# Nanobody Meets Tryptophanase: Testing the Interface

Target, tryptophanase from *Mycolicibacterium iranicum* (possibly one domain of it): MLESELAWHLADEYGDRFTAADRSTVFVHIGAGDFAEAISFLLEVCARQRISLTAEALASLTEWLRVYDRSADFGAAVARVAG

Starting nanobody, the first reference, numbered sequentially along the chain: QVQLVESGGGSVQAGGSLRLSCAASGVLSNILNMGWFRQAPGKQREFVAAIRLDNGKTYYADSVKGRFTITRDNAKNTMYLQMDSLKPEDTAVYYCNALRLVGPTDVKAYWGQGTQVTVSS

Backbone model:
């Protein structure tokens, strides 16, 4: 799964639960091609709103950390939403 | 290299309509999605609408749902934004963009220069 496809998938699955402003911020990041930033922001909103991610979404995020070498910058954010 | 040129902006009274166009040229293979964004003076850029080219799904900001429609004419490599029931708060510079896959995992964003939309009460 491309990083872009992951960003779109998460926005589709969780974005309707966000405020309009937070949803707009996700799509602004996606539009700029800043997919890691879009995913990170989406995870922050999920943590703040206590939205639990599915096991499938967490598996995709774990794979994303490995394939795109994102663990140093975003591993903590993924771990936080895994609880 | 993708070049995007917006047109169709202008001034209208509240309740009016405009149609924006975004003509794409250059290397147009592997475009993943296209979209419209806007920025009013003193405000951050905000999302308006997008269309994914892989599945045709469209997305709209809450503030424009039911009033704006994004479409694409593949034969002309042009994206449109039909804007109906315009309000003064729609006043902004409107930008189109495109994301293109340029390597196995490398995506580049391209932006137009913008077109002004002004809605008078």
């Amino acid at each position: 799964m491309l990083e872009s496809e992951l960003a779109w998938h998460l926005a589709d699955e969780y974005g309707d639960r966000f405020t309009a402003a937070d949803r707009s911020t996700v799509f602004v990041h996606i539009g700029a091609g800043d997919f890691a930033e879009a995913i990170s922001f989406l995870l922050e909103v999920c943590a703040r709103q206590r939205i639990s991610l599915t096991a499938e979404a967490l598996a995709s995020l774990t794979e994303w950390l490995r394939v795109y070498d994102r663990s140093a910058d975003f591993g903590a954010a993924v771990a936080r939403v895994a609880g | 290299q993708v070049q995007l040129v917006e047109s169709g902006g202008g001034s209208v009274q509240a309740g009016g309509s405009l149609r924006l166009s975004c003509a794409a040229s250059g290397v147009l293979s592997n475009i993943l999605n296209m979209g419209w964004f806007r920025q009013a003076p003193g405000k951050q850029r905000e999302f308006v609408a997008a269309i994914r080219l892989d599945n045709g799904k469209t997305y709209y900001a809450d503030s424009v749902k039911g009033r704006f429609t994004i479409t694409r004419d593949n034969a002309k490599n042009t994206m449109y934004l039909q804007m109906d029931s315009l309000k003064p708060e729609d006043t902004a510079v409107y930008y189109c963009n495109a994301l293109r896959l340029v390597g196995p995992t490398d995506v580049k964003a391209y932006w137009g220069q913008g077109t002004q939309v002004t809605v008078s009460s």

Every structure and binding effect described here comes from computation; none has been measured in a laboratory.

## The CDR3 loop

Design 1. Would you say that T105Y, a change in the binder's CDR3, is a gain or a loss for predicted binding?

Result: Seemingly neither; the prediction is a wash, and the reference stays. T105 packs against the target's Y68. Y105 keeps that contact and adds V67. The larger aromatic ring covers more surface, but the extra contact apparently adds little here.

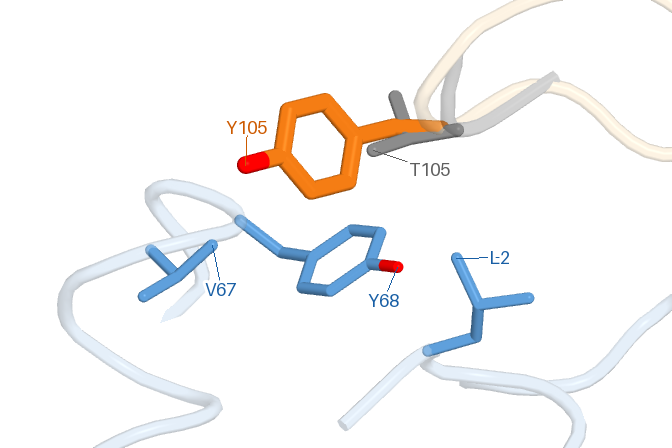
T105Y, with the old side chain in gray, the new one in orange, and the target's L2, V67 and Y68 in blue. In every panel, a dashed line is a polar contact in that particular model; the text counts only contacts that most of the models share.

Design 2. Can you tell whether N97S, also in CDR3, improves or worsens predicted binding to the target?

Result: Neither; it is predicted to be neutral, so the reference is unchanged. The side chain of N97 hydrogen-bonds to the backbone of the target's G31 and packs on that residue. The shorter S97 keeps only a marginal contact with G31. Elsewhere, the backbone of the binder's Y60 gains a hydrogen bond to the target's R23, which may offset the loss.

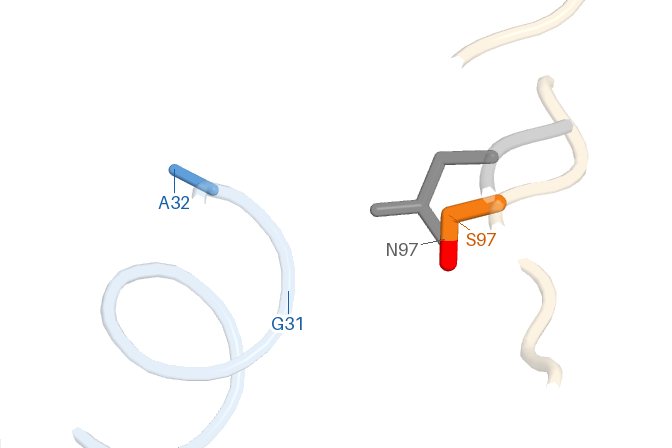
N97S beside the target's G31 and A32.

Design 3. Does the P104G design, changed near the tip of CDR3, hold on to the target more tightly in the model?

Result: Seemingly not; its predicted grip stays similar, and the reference stands. P104 makes only slight contact with the target's L2, and G104 does the same. With so little side-chain contact to lose, a neutral result is unsurprising.

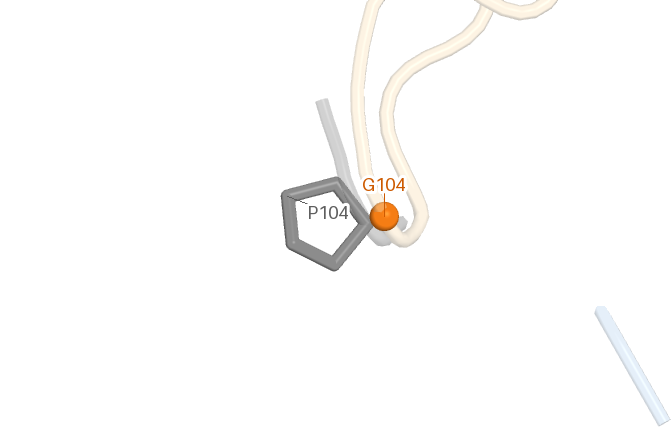
P104G, where no target residue is close enough to be drawn.

Design 4. Determine whether predicted binding rises after L99Y/L101V, two changes in CDR3.

Result: No, it is predicted to fall, and the reference is kept. L99 packs on the target's I30 and F35. Y99 keeps F35, loses I30 and gains a hydrogen bond to W8. V101, like L101, touches the target only lightly, while the binder's W111 loses its packing on G31. Lost nonpolar contact may outweigh the new hydrogen bond, but the two changes are not separated.

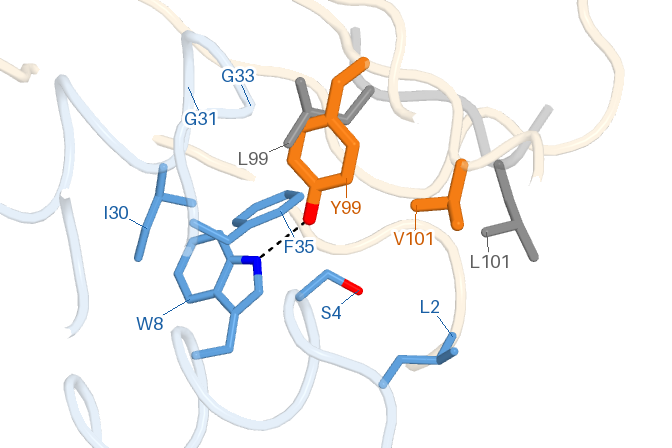
L99Y/L101V, with the target's L2, S4, W8, I30, G31, G33 and F35.

Design 5. How would you characterise the impact of L99Y/T105R, both in CDR3, on the modelled bound state?

Result: The bound state is predicted to be stabilised, and this design becomes the new reference. Y99 now packs on the target's S4, I30 and F35 and hydrogen-bonds to W8, so it keeps the nonpolar contacts of L99 and adds polar ones. R105 packs on V67 and Y68, the same pair that Y105 reaches in Design 1 without a gain. W111 again loses G31. The pair earns the credit jointly, since neither change is tested alone.

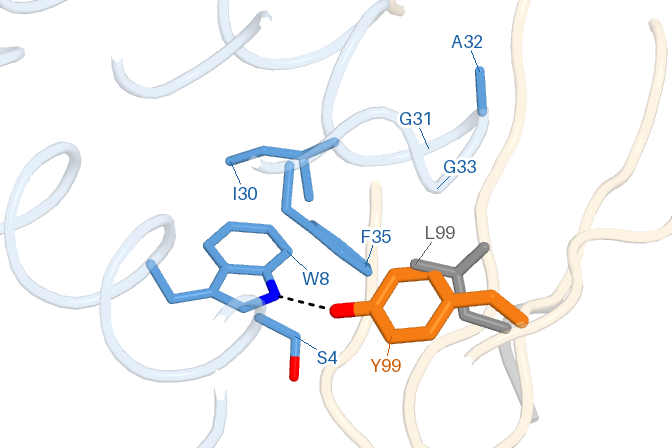
L99Y beside the target's S4, W8, I30, G31, A32, G33 and F35.

## Where CDR2 and CDR3 share the surface

Design 6. Is R52K/L101T, one change in CDR2 and one in CDR3, a gain or a loss for predicted binding, in your view?

Result: Seemingly a loss, by prediction; the reference is retained. K52 packs on the target's W8 just as R52 does, and keeps the positive charge. T101, however, has no steady contact, whereas L101 packs on L2. The hydrogen bond from the binder's Y59 to D12 also disappears. The smaller, more polar T101 may suit nonpolar L2 poorly, though the changes come together.

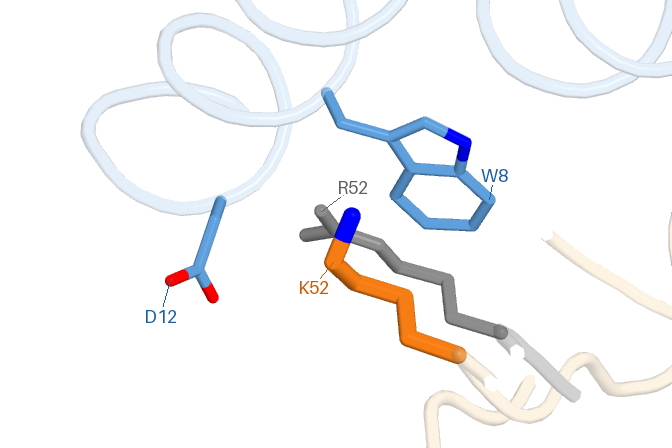
R52K beside the target's W8 and D12.

Design 7. Can you tell whether R52L/P104A, in CDR2 and CDR3, improves or worsens predicted binding?

Result: Worsens it, by a large predicted margin, so the reference holds. L52 still packs on the target's W8, and A104 touches L2 as slightly as P104 does. Y99 gains contacts with G31 and A32, but the binder's F37 loses F27 and V28, and F47 loses its backbone hydrogen bond to S24. L52 also lacks the positive charge of R52, a possible cost near an acidic stretch of the target.

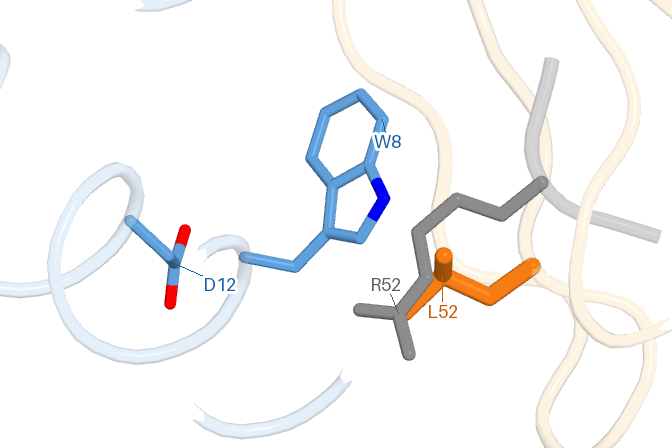
R52L beside the target's W8 and D12.

Design 8. Does the Y99F/L101V design, with two CDR3 changes, grip the target more tightly in the predictions?

Result: Seemingly not; its predicted grip loosens greatly, and the reference remains. F99 packs on the target's I30, G31, A32, G33 and F35, but loses S4 and the hydrogen bond to W8, because F has no hydroxyl group. V101 touches L2 less than L101 does. F47 also loses its contacts with S24. The damage cannot be assigned to either change alone.

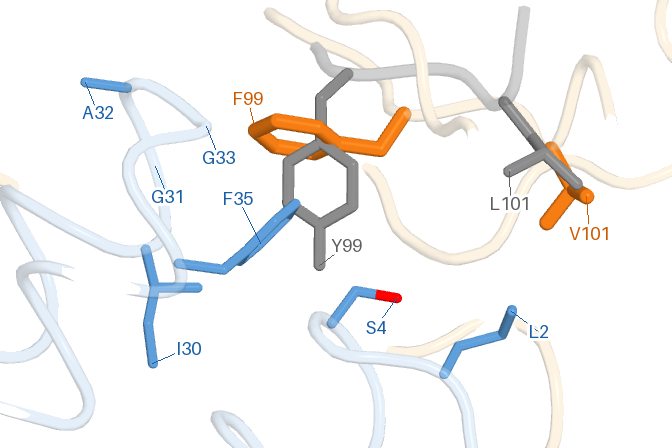
Y99F/L101V, with the target's L2, S4, I30, G31, A32, G33 and F35.

Design 9. Determine whether predicted binding rises after the single CDR3 change Y99R.

Result: Yes, it is predicted to rise, and this design is the new reference. Y99 packs on the target's S4, I30 and F35 and hydrogen-bonds to W8. R99 gives up S4 and W8 but packs on I30, G31 and F35, and its side chain hydrogen-bonds to the backbone of G31. Meanwhile the binder's R52 leaves W8 and forms a salt bridge with E5. A long, polar side chain that can pack and hydrogen-bond at once plausibly suits this spot.

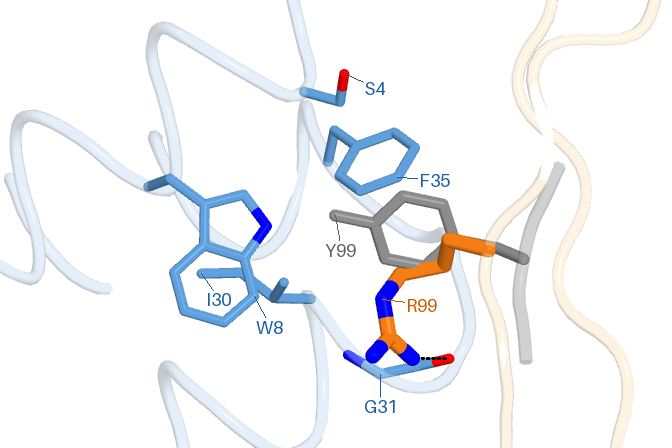
Y99R beside the target's S4, W8, I30, G31 and F35.

Design 10. How would you characterise the impact of R52K/R105K, in CDR2 and CDR3, on the modelled bound state?

Result: The bound state is predicted to be essentially unaltered, and the reference stays. K52 trades the salt bridge with the target's E5 for packing on W8. K105 keeps Y68 and hydrogen-bonds to the backbone of V67, but loses its packing on L2 and V67. Both changes preserve positive charge, which may be why the pair is tolerated.

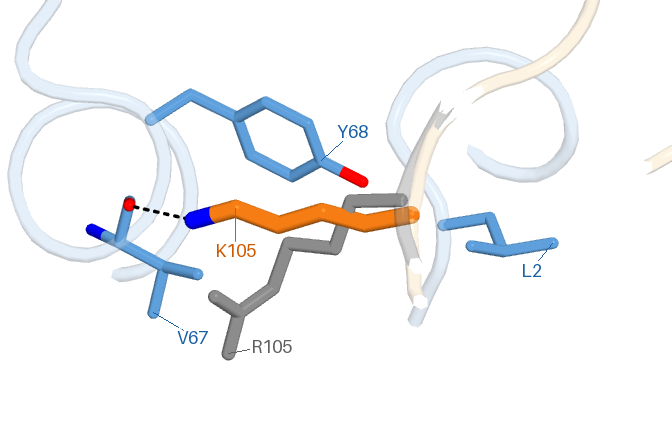
R105K beside the target's L2, V67 and Y68.

## CDR2 around W8 and D12

Design 11. Would you call A50F/Y59S, two CDR2 changes, a gain or a loss for predicted binding?

Result: Seemingly neither; the prediction is level, and the reference is kept. A50 packs on the target's W8, while F50 reaches W8, F27 and I30. S59 makes only marginal contacts where Y59 packs on W8, D12 and F27. The large new ring may compensate for the small S59, but the pair hides each change's own effect.

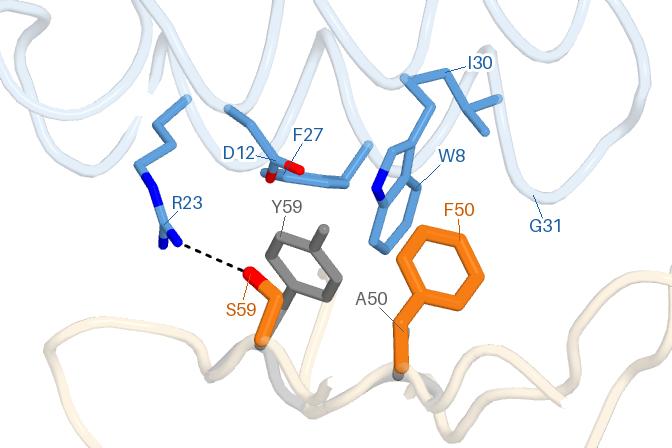
A50F/Y59S, with the target's W8, D12, R23, F27, I30 and G31.

Design 12. Can you tell whether R52Y, in CDR2, improves or worsens predicted binding to the target?

Result: Worsens it, and the predicted loss is large; the reference stands. R52 forms a salt bridge with the target's E5, whereas Y52 packs on W8 instead. The binder's D62 also loses its packing on A20. K52 in Design 10 likewise trades E5 for W8 without a predicted loss, so the missing positive charge is a plausible reason.

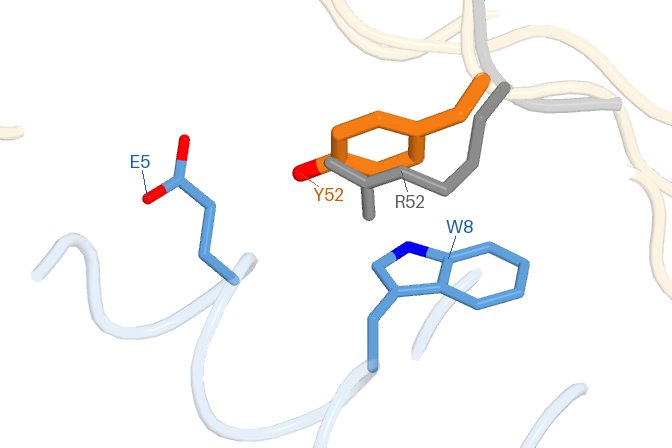
R52Y beside the target's E5 and W8.

Design 13. Does the Y59R design, changed in CDR2, hold the target more tightly according to the model?

Result: Seemingly not; its predicted grip loosens, and the reference is unchanged. R59 forms salt bridges with the target's D12 and D16 and still packs on D12 and F27, but loses the packing of Y59 on W8. R99 also loses its hydrogen bond to the backbone of G31. The new charge pairing apparently does not repay those losses.

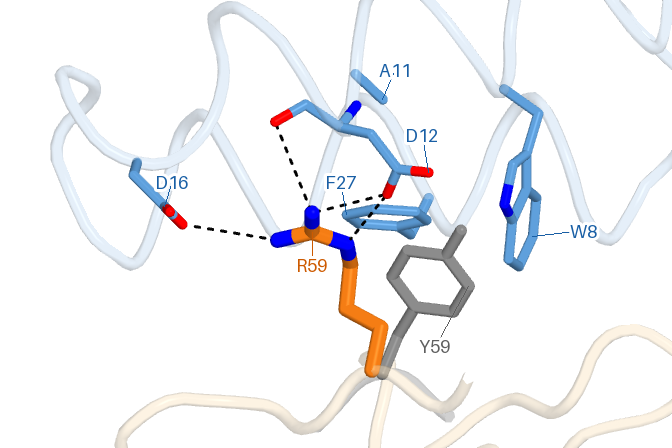
Y59R beside the target's W8, A11, D12, D16 and F27.

## The end of CDR3 and its CDR2 neighbours

Design 14. Determine whether predicted binding rises after V107I, near the end of CDR3.

Result: No, it is predicted to fall steeply, so the reference stays. V107 packs on the target's S4 and F35; I107 keeps only F35. The R52 salt bridge with E5 and the packing of L101 on L2 vanish too. The slightly bulkier side chain may fit poorly in this space.

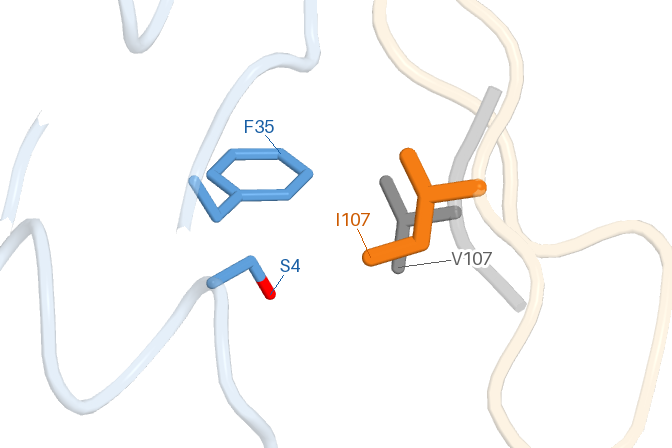
V107I beside the target's S4 and F35.

Design 15. How would you characterise the impact of Y59L/V107H, in CDR2 and CDR3, on the modelled bound state?

Result: The bound state is predicted to be strongly destabilised, and the reference holds. L59 keeps the target's W8 and F27 but loses D12; H107 keeps F35 but loses S4. F37 loses F27, and F47 loses its contacts with S24. Replacing nonpolar V107 with polar H may hurt, but the changes are not separated.

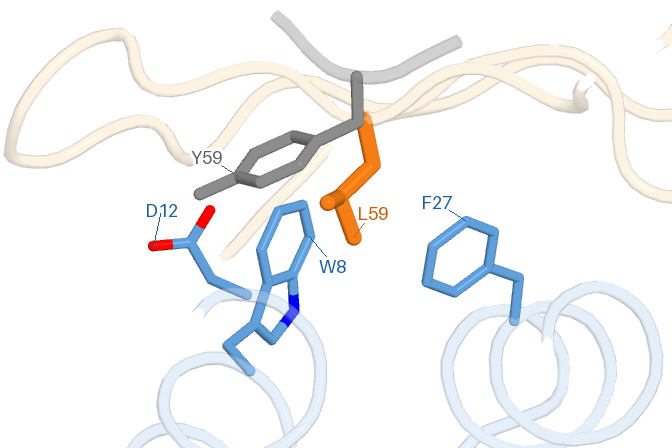
Y59L beside the target's W8, D12 and F27.

Design 16. In your view, is Y59H, a single CDR2 change, a gain or a loss for predicted binding?

Result: Seemingly a loss, and a large one by prediction; the reference is retained. H59 packs on the same target residues as Y59: W8, D12 and F27. Losses appear elsewhere, at R52 with E5, L101 with L2, and W111 with A32. The contacts at position 59 itself do not explain the drop.

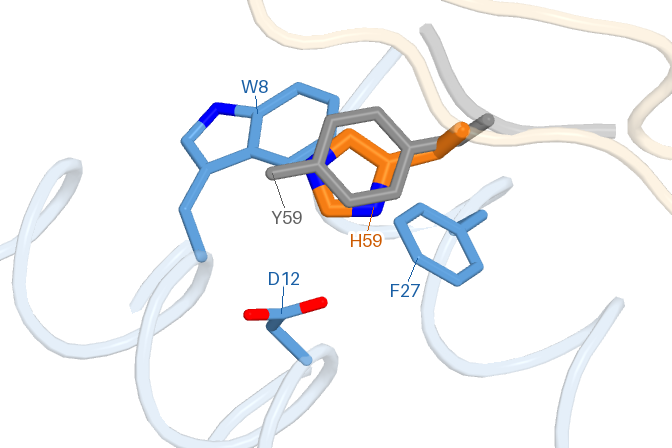
Y59H beside the target's W8, D12 and F27.

Design 17. Can you tell whether K57W/L101D, in CDR2 and CDR3, improves or worsens predicted binding?

Result: Worsens it greatly, according to the prediction, and the reference stays. K57 forms a salt bridge with the target's D12, and L101 packs on L2. Neither W57 nor D101 is placed reliably by the model, so new contacts cannot be read. W cannot replace the positive charge of K57, and D puts a charge where a nonpolar side chain sat; either may contribute.

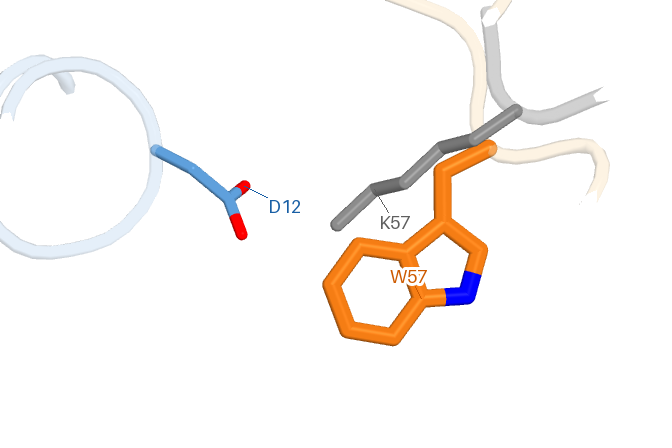
K57W beside the target's D12.

## What this target wants from a binder

The overall best design is that of Design 9, which differs from the start by L99R and T105R and is predicted to bind better: QVQLVESGGGSVQAGGSLRLSCAASGVLSNILNMGWFRQAPGKQREFVAAIRLDNGKTYYADSVKGRFTITRDNAKNTMYLQMDSLKPEDTAVYYCNARRLVGPRDVKAYWGQGTQVTVSS

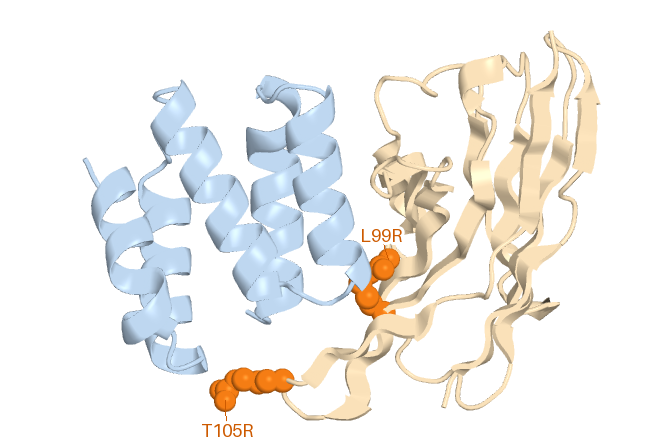
The whole final complex, with the target in pale blue, the binder in pale orange, and the side chains that differ from the start as orange spheres.

The predictions favor a binder that pairs nonpolar packing with well-placed positive charge. At position 99, facing I30, G31 and F35, they favor R, which packs and hydrogen-bonds. At 105, R belongs to an improved pair and K to a neutral one, so a long, positive side chain looks suitable, though its own benefit is unproven.

Position 52, near E5 and W8, seems to want positive charge: Y is predicted to be much worse, and L fares badly in a pair. K57 faces D12 and is sensibly kept, though its only test is paired. Position 59 is best left as Y: R and H lose alone and L loses in a pair, while S is tolerated only alongside A50F.

V107 should stay, since even I is predicted to be costly. L101 is worth keeping for its contact with L2, although every test there includes a second change. Positions 97 and 104 look more forgiving, with S and G respectively predicted to be neutral. Above all, the predictions advise against trading away positive charge near the target's acidic residues, or assuming that a new salt bridge repays lost packing.